The binder covers a mostly helical surface of a bacterial DUF1990 domain-containing protein, where arginines lie among nonpolar side chains next to a stretch of β-strand.

Target sequence: MSRLEEFAPAYEFNEVHRIRIRAPRIRIYRSFKEVTAGEITLFRTLTWIRRFGRAGPEGILNAPSHEPLLDVATRTGFLLLAEDPEREIVVGTVVIAPRGVKKPSTPEQFKELVAPGVAKAVMNFQIDDAGDGAWLVSTETRVHATDASARRRFARYWTVIRPGSGFIRRMWLRAIKRRAVQLIAVT

Starting binder, a 64-residue minibinder: MSFEELMEMLREYAAMFKQFLKEYEKEKDDDDDDDDEFTDEDIRRFPEGFPVLFEWIEEELENQ

Computed backbone of the complex, before any changes:
Amino acid sequence: MSRLEEFAPAYEFNEVHRIRIRAPRIRIYRSFKEVTAGEITLFRTLTWIRRFGRAGPEGILNAPSHEPLLDVATRTGFLLLAEDPEREIVVGTVVIAPRGVKKPSTPEQFKELVAPGVAKAVMNFQIDDAGDGAWLVSTETRVHATDASARRRFARYWTVIRPGSGFIRRMWLRAIKRRAVQLIAVT
Amino acid sequence: MSFEELMEMLREYAAMFKQFLKEYEKEKDDDDDDDDEFTDEDIRRFPEGFPVLFEWIEEELENQ
């Protein structure tokens, strides 16, 4: 059972991407944590062009090119929810909340947040055996809304962000693969 | 969300769509079948965000 299921057993929206990687499991897991914005094809160039060379708020789309993307995420609004080394890492954030709802600061508080008008997003990276010396590496995002109002608000947002999110996540997995197999070639 | 933030979001979306089209065209001749490929459905769905972003911008302008 995945740790993603623990934090998002119910959801109204999801997105899954997968890639097969032929590399040691520990190197794949290390690559989850080490991959940077600079390693995702054209991501850094697109980020720079959008800002016209100006500094902008940090986040996934404006991440420093040299910093691991998961480190940027966890210091800019995502909470590390769970980590099972060599198998799964799970992060989460509150994407919609009414005024006065406190942002959770622990995995338990994240699970316990059920106040009306909230939408929570949970994302993992997971490694499963694909047979024949390969690993199936996946990322899934789940979004759960605590009431119909939050669900409708997120649905409009989802229409906008889903294709870009899907593109970024596919490029992310490809960067993880390149990093994991590149280290084998050097060794 | 402010008008300026919405305009930046629109610019980012357009830039991502442009890059998406480049990767989609590249994948048509790529023989690496281990990757999660972009599909014809992705092509149809990606532009659906533009009308929603324009609607959000209109709403923000009307509320000013």
């Amino acid at each position: 059972m995945s740790r993603l299921e623990e934090f998002a057993p119910a959801y109204e929206f999801n997105e899954v991407h997968r890639i097969r990687i032929r590399a040691p499991r520990i190197r794949i897991y290390r690559s989850f944590k080490e991959v940077t914005a600079g390693e995702i094809t054209l991501f850094r160039t697109l980020t720079w062009i959008r800002r016209f060379g100006r500094a902008g708020p940090e986040g996934i789309l404006n991440a420093p090119s040299h910093e691991p993307l998961l480190d940027v995420a966890t210091r800019t609004g995502f909470l590390l929810l769970a980590e099972d080394p060599e198998r799964e890492i799970v992060v989460g954030t509150v994407v919609i909340a009414p005024r006065g709802v406190k942002k959770p600061s622990t995995p338990e508080q994240f699970k316990e947040l059920v106040a009306p008008g909230v939408a929570k997003a949970v994302m993992n990276f997971q490694i499963d055996d694909a047979g024949d010396g390969a690993w199936l590496v996946s990322t899934e995002t789940r979004v759960h809304a605590t009431d119909a109002s939050a669900r409708r608000r997120f649905a409009r947002y989802w229409t906008v962000i889903r294709p870009g999110s899907g593109f970024i996540r596919r490029m992310w997995l490809r960067a993880i693969k390149r990093r994991a197999v590149q280290l084998i070639a050097v060794t | 969300m402010s008008f300026e933030e919405l305009m930046e979001m629109l610019r980012e979306y357009a830039a991502m769509f442009k890059q998406f089209l480049k990767e989609y065209e590249k994948e048509k001749d790529d023989d690496d079948d281990d990757d999660d490929e972009f599909t014809d459905e992705d092509i149809r769905r990606f532009p659906e965000g533009f009308p929603v972003l324009f609607e959000w911008i209109e709403e923000e302008l009307e509320n000013q």

Nothing here has been measured: every structure and every change in binding is a model's prediction. Each step makes substitutions in the binder and is compared with the incumbent, the best design so far.

## Step 1

What does Tyr13His/Asp35Asn do to the starting design? It ranks worse and is dropped. Neither this variant nor the start can be placed reliably on the target, so contacts offer no explanation.

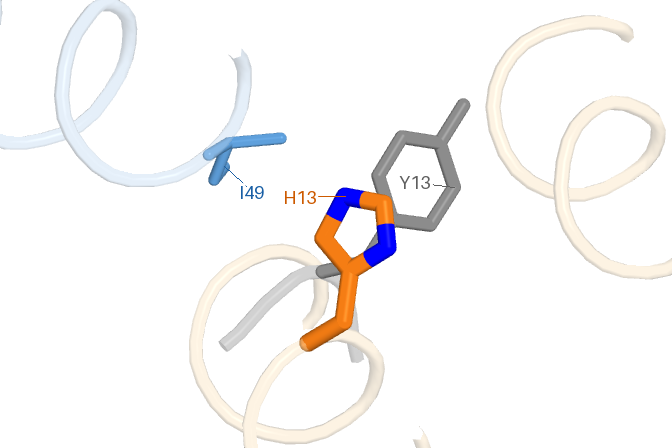
Tyr13His with target Ile49, showing the old side chain in gray, the new in orange and the target in blue. Dashes in these pictures mark polar contacts in a single prediction; the text goes by what most predictions agree on, which may be fewer bonds.

## Step 2

How does Glu23Val/Asp36Glu fare? It is predicted to bind better and becomes the incumbent, now with a defined pose. Val23, in the first helix, packs against target Phe167 and Met171. Glu36, in the loop, hydrogen-bonds to target His17 and the Arg18 backbone. Nonpolar packing and longer reach may both help.

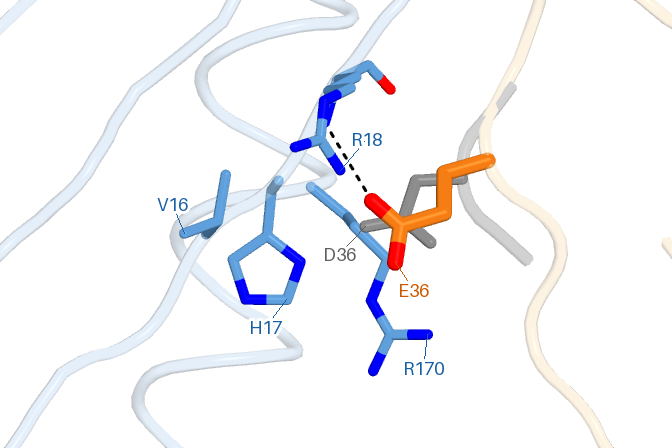
Asp36Glu with target His17, Arg18 and Arg170.

## Step 3

What comes of Ala15Met/Met16Trp? The pair underperforms in silico. Position 15 has no lasting contact either way. Trp16 trades methionine's contacts with target Phe167 and Ile168 for Trp48 and Ile49, suggesting that the rigid ring fits the original site less well.

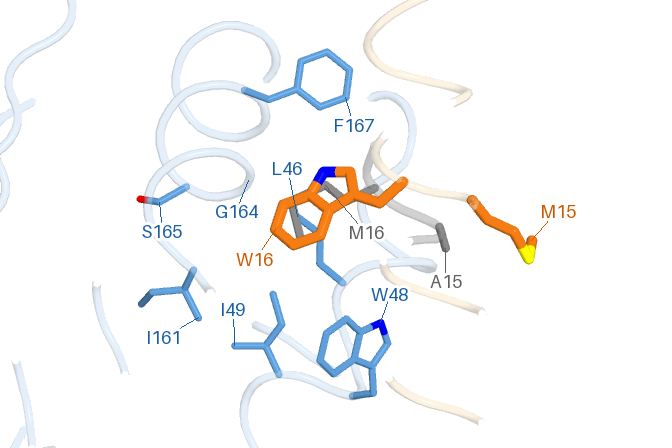
Ala15Met/Met16Trp with target Trp48, Ile49, Gly164 and Phe167.

## Step 4

And Glu12Arg/Ala15Ile/Phe20Tyr/Glu27Thr, all in the first helix? This ranks far worse, with no dependable pose. Glu12 and Glu27 form salt bridges with target Arg50 and Arg174 in the incumbent. Removing both acids and adding a positive charge probably clashes with this basic surface.

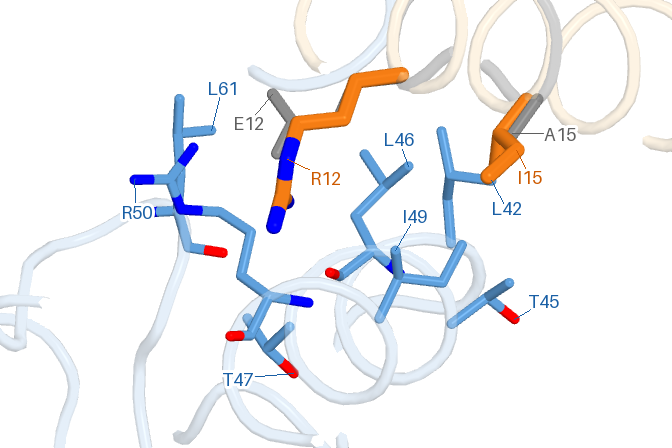
Glu12Arg and Ala15Ile with target Leu46, Ile49 and Arg50.

## Step 5

What happens with Asp34Val/Phe38Gln in the loop? Predicted binding is far worse, and the pose becomes uncertain. Valine cannot keep Asp34's salt bridge to target Arg20. Glutamine is a polar replacement for a ring that lies against target Phe167, Arg170, Met171 and Arg174. Either loss could matter.

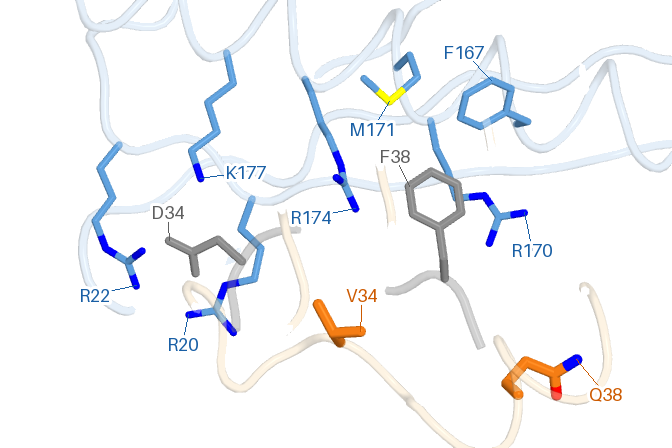
Asp34Val/Phe38Gln with target Arg20, Phe167, Met171 and Arg174.

## Step 6

Where does Glu27Thr/Asp34Thr/Glu36Asp/Arg45Lys rank? It ranks worse, and the binder shifts. The threonines give up salt bridges to target Arg174 and Arg20, while Asp36 keeps most of glutamate's contacts. The lost charge pairs may outweigh any relief from replacing Arg45, which sits near the target's like-charged Arg162.

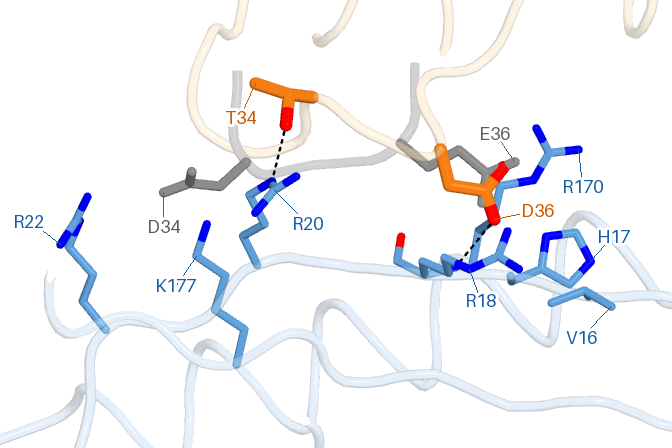
Asp34Thr and Glu36Asp with target His17, Arg18, Arg20 and Arg170.

## Step 7

What is the effect of Ala15Glu/Phe20Tyr? It underperforms in silico by a wide margin and has no reliable placement. Ala15 has no steady partner in the incumbent, whereas Phe20 rests on target Phe167. A hydroxyl may suit that nonpolar contact poorly, though Tyr20 is never tested alone.

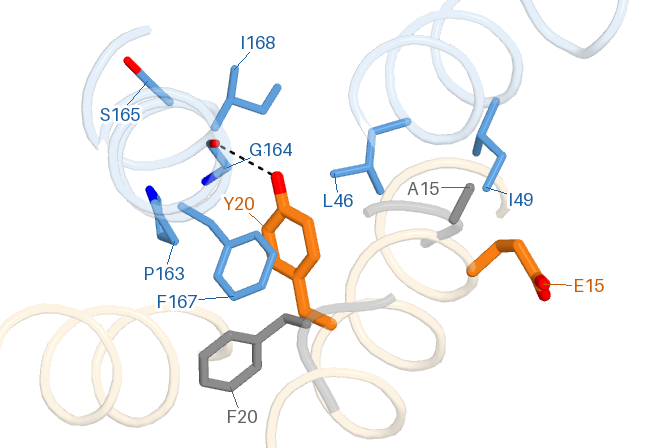
Ala15Glu/Phe20Tyr with target Leu46, Ile49 and Phe167.

## Step 8

How about Gln19Met/Phe46His? The variant is predicted to bind far worse and loses its defined pose. Gln19 normally touches target Leu42 and Phe167, and Phe46, in the second helix, covers target Pro163 and Gly164. Smaller, more polar histidine plausibly covers them less well, but Met19 may contribute.

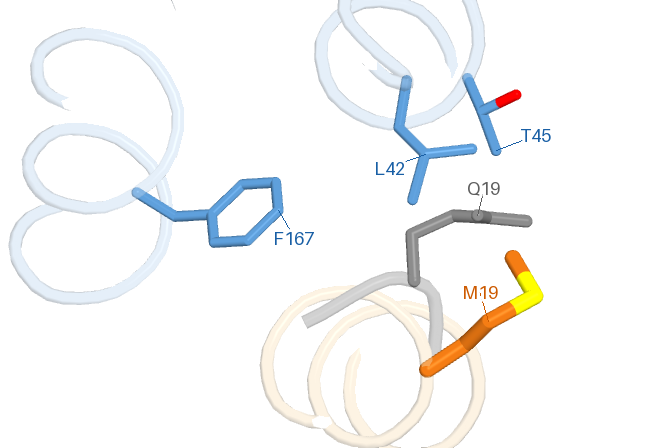
Gln19Met with target Leu42, Thr45 and Phe167.

## Step 9

What follows from Asp35Asn/Glu37Pro? It ranks better and is carried forward. Asn35 exchanges salt bridges with target Arg174 and Lys177 for a hydrogen bond to Lys177. Pro37 keeps the backbone hydrogen bond to target Arg170 and may stiffen the loop. The pose shifts, letting binder Asp30 pair with target Arg174.

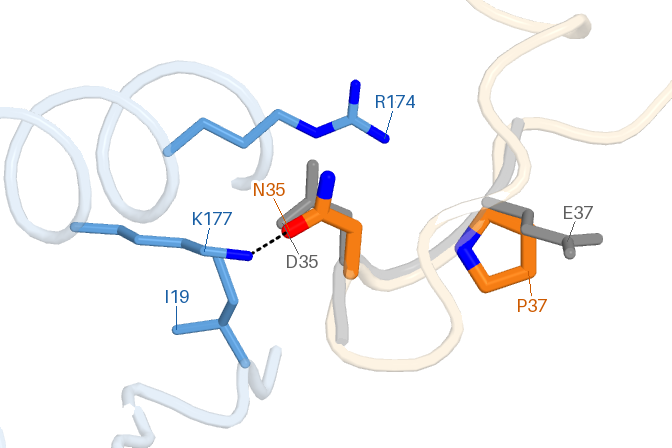
Asp35Asn/Glu37Pro with target Ile19, Arg174 and Lys177.

## Step 10

How does Glu12Lys/Tyr24Asn/Ile43Ala/Leu53Ile compare? It ranks far worse, and its placement is unclear. Lysine brings a positive charge to where Glu12 pairs with target Arg51. The other three alter side chains touching target Phe167 or Val160, so repulsion and poorer packing are both possible causes.

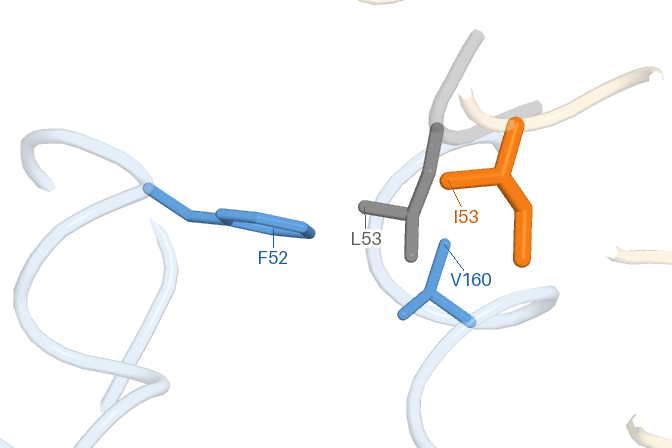
Leu53Ile with target Phe52 and Val160.

## Step 11

What does Met7Leu/Glu12Asp/Ala14Asn/Trp56Met bring? It outperforms the incumbent in silico and replaces it. Positions 7 and 14 make no lasting target contact, Asp12 loses the bridge to target Arg51, and Met56 only grazes target Arg156 and Val160. Binder Met16 gains packing on target Gly164 and Phe167, but the contacts leave the improvement largely unexplained.

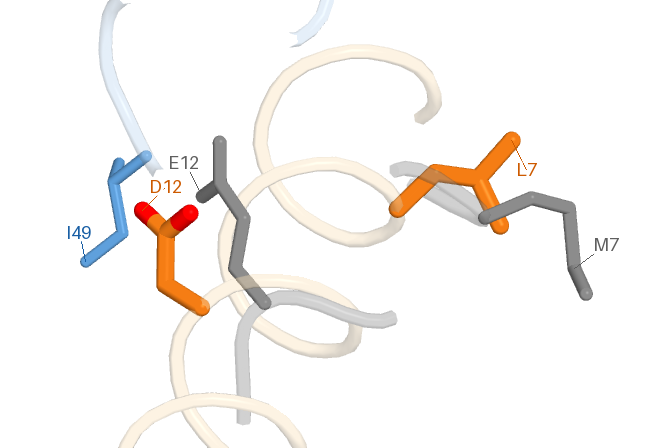
Met7Leu and Glu12Asp with target Ile49.

## Step 12

And Gln19Thr/Asn35Asp/Phe46Met/Leu53Arg? The set is predicted to bind far worse, without a trustworthy pose. It removes the ring over target Pro163 and Gly164 and puts a charge where Leu53 meets target Val160. Both seem unfavorable, although the changes at 19 and 35 cannot be cleared.

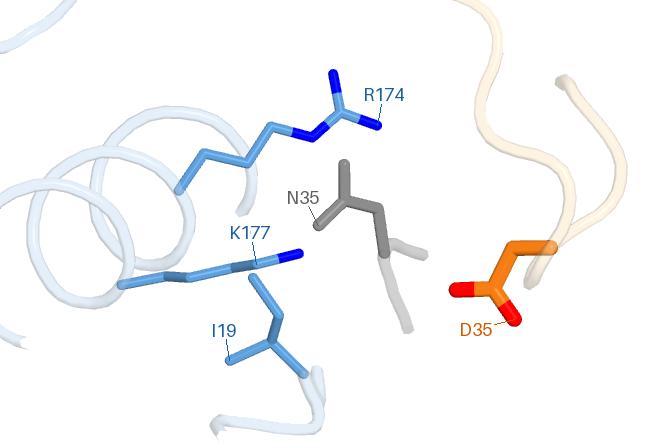
Asn35Asp with target Ile19, Arg174 and Lys177.

## Step 13

What results from Glu27Ala/Phe46Tyr? The design ranks far worse. Alanine forfeits the salt bridge to target Arg174, and Tyr46 touches target Pro163 but no longer Gly164. Binder Met16 also leaves target Gly164 and Phe167, hinting at a wider disturbance of the packing.

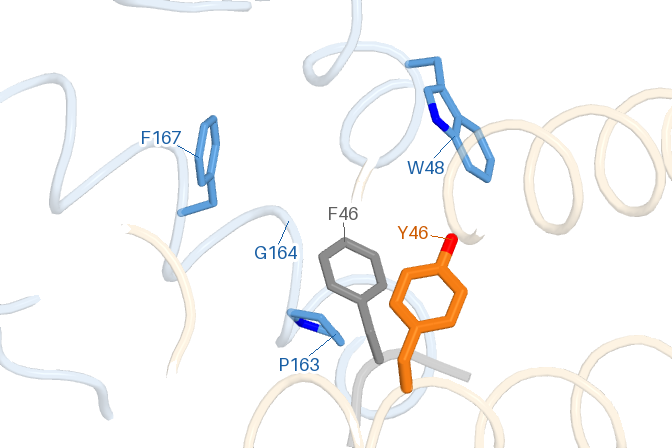
Phe46Tyr with target Pro163, Gly164 and Phe167.

## Step 14

What does Tyr13His do by itself? It is predicted to bind better and is kept. Tyrosine packs against target Val160, whereas histidine hydrogen-bonds to that residue's backbone, a likely source of the gain. The same substitution belongs to the losing pair in step 1, so its value may depend on the surrounding sequence.

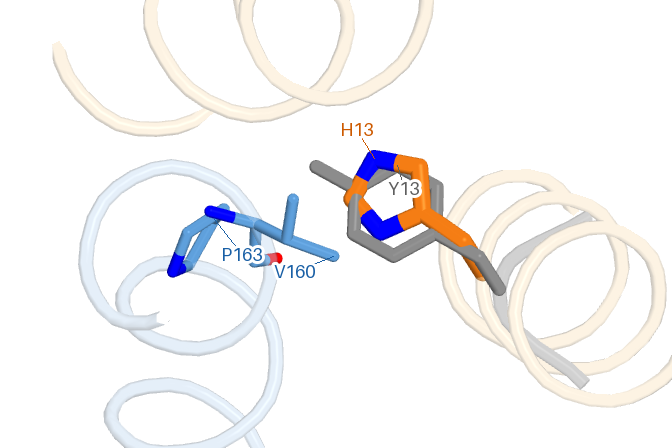
Tyr13His with target Val160 and Pro163.

## Step 15

How does His13Tyr/Glu36Asp turn out? It underperforms heavily in silico. Tyr13 gives up the hydrogen bond to target Val160. The shorter Asp36 gains a salt bridge with target Arg170 but no longer bonds to the Arg18 backbone. The drop exceeds the previous gain, suggesting that aspartate adds a cost.

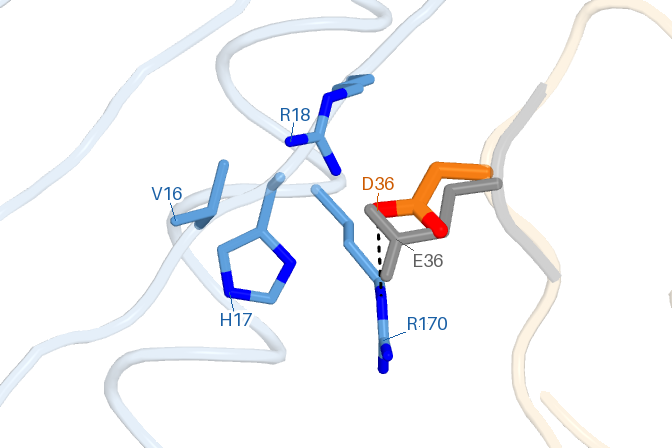
Glu36Asp with target His17, Arg18 and Arg170.

## Step 16

What about Ala15Tyr/Met56Asp? It ranks far worse, and the pose moves. Ala15's light contact with target Leu46 and Ile49 disappears, as does Met56's packing on target Arg156. Asp56 forms no salt bridge in return, so a nearby arginine does not guarantee an acid a partner.

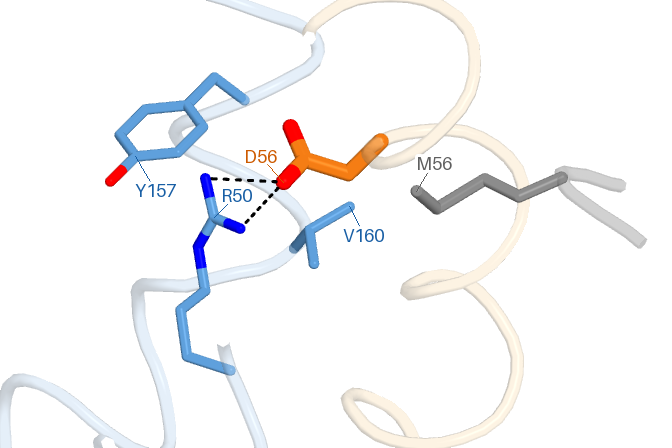
Met56Asp with target Arg50, Tyr157 and Val160.

## Step 17

What is the outcome of Met9Leu/Pro47Arg? The pair outperforms the incumbent in silico and is adopted. Leu9 keeps methionine's packing on target Tyr157 and Val160 and adds Arg51, while binder Asp12 gains salt bridges to target Arg44 and Arg51. Position 47 has no steady target contact, but removing proline may stabilize the second helix.

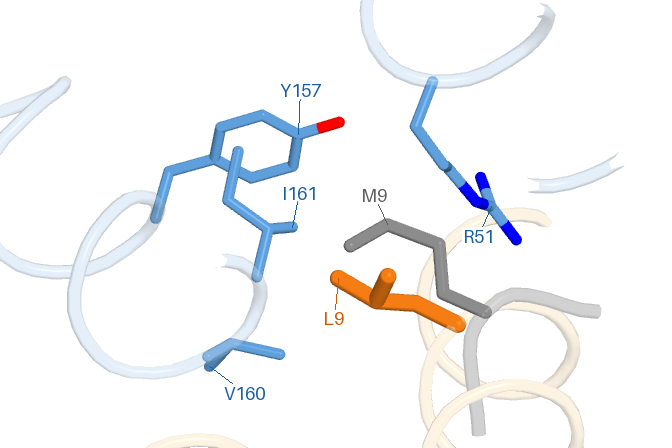
Met9Leu with target Arg51, Tyr157 and Val160.

## What the target wants

The design from step 17 is the best overall. It ranks far better than the start, and its interface is predicted with confidence.

Final sequence: MSFEELLELLRDHNAMFKQFLKVYEKEKDDDDDDNEPFTDEDIRRFREGFPVLFEMIEEELENQ

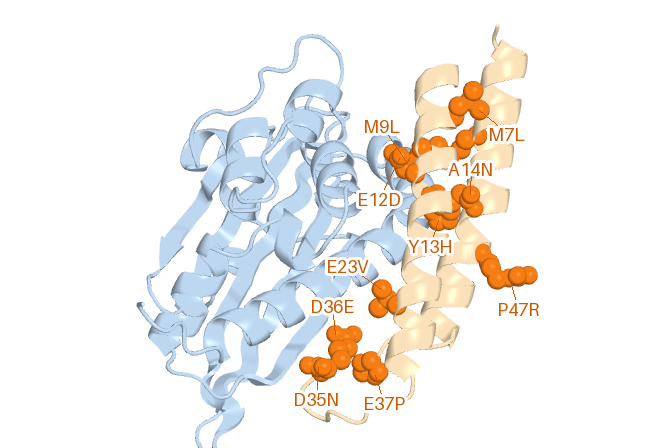
The final complex, with the target in pale blue, the binder in pale orange and side chains that differ from the start as orange spheres.

The predictions favor a largely nonpolar center. Binder Met16, Gln19, Phe20, Val23 and Phe38 surround target Phe167, and Phe46 covers target Pro163 and Gly164. Binder Leu9, Val52 and Leu53 pack on target Val160, whose backbone offers His13 a hydrogen bond.

Around that center, they favor acids that reach the target's basic side chains, with binder Asp12 meeting Arg44, Arg50 and Arg51, and binder Glu27 meeting Arg174. In the loop, binder Asp34 and Glu36 bond to the target strand at Arg20, His17 and Arg18, followed or flanked by uncharged Asn35 and Pro37.

The predictions argue against a positive charge at binder position 12, larger residues at 15, tryptophan at 16, replacing the phenylalanines at 20, 38 and 46, removing the acids at 27 and 34, and shortening Glu36. These cautions come from combined substitutions, so the share of each remains uncertain.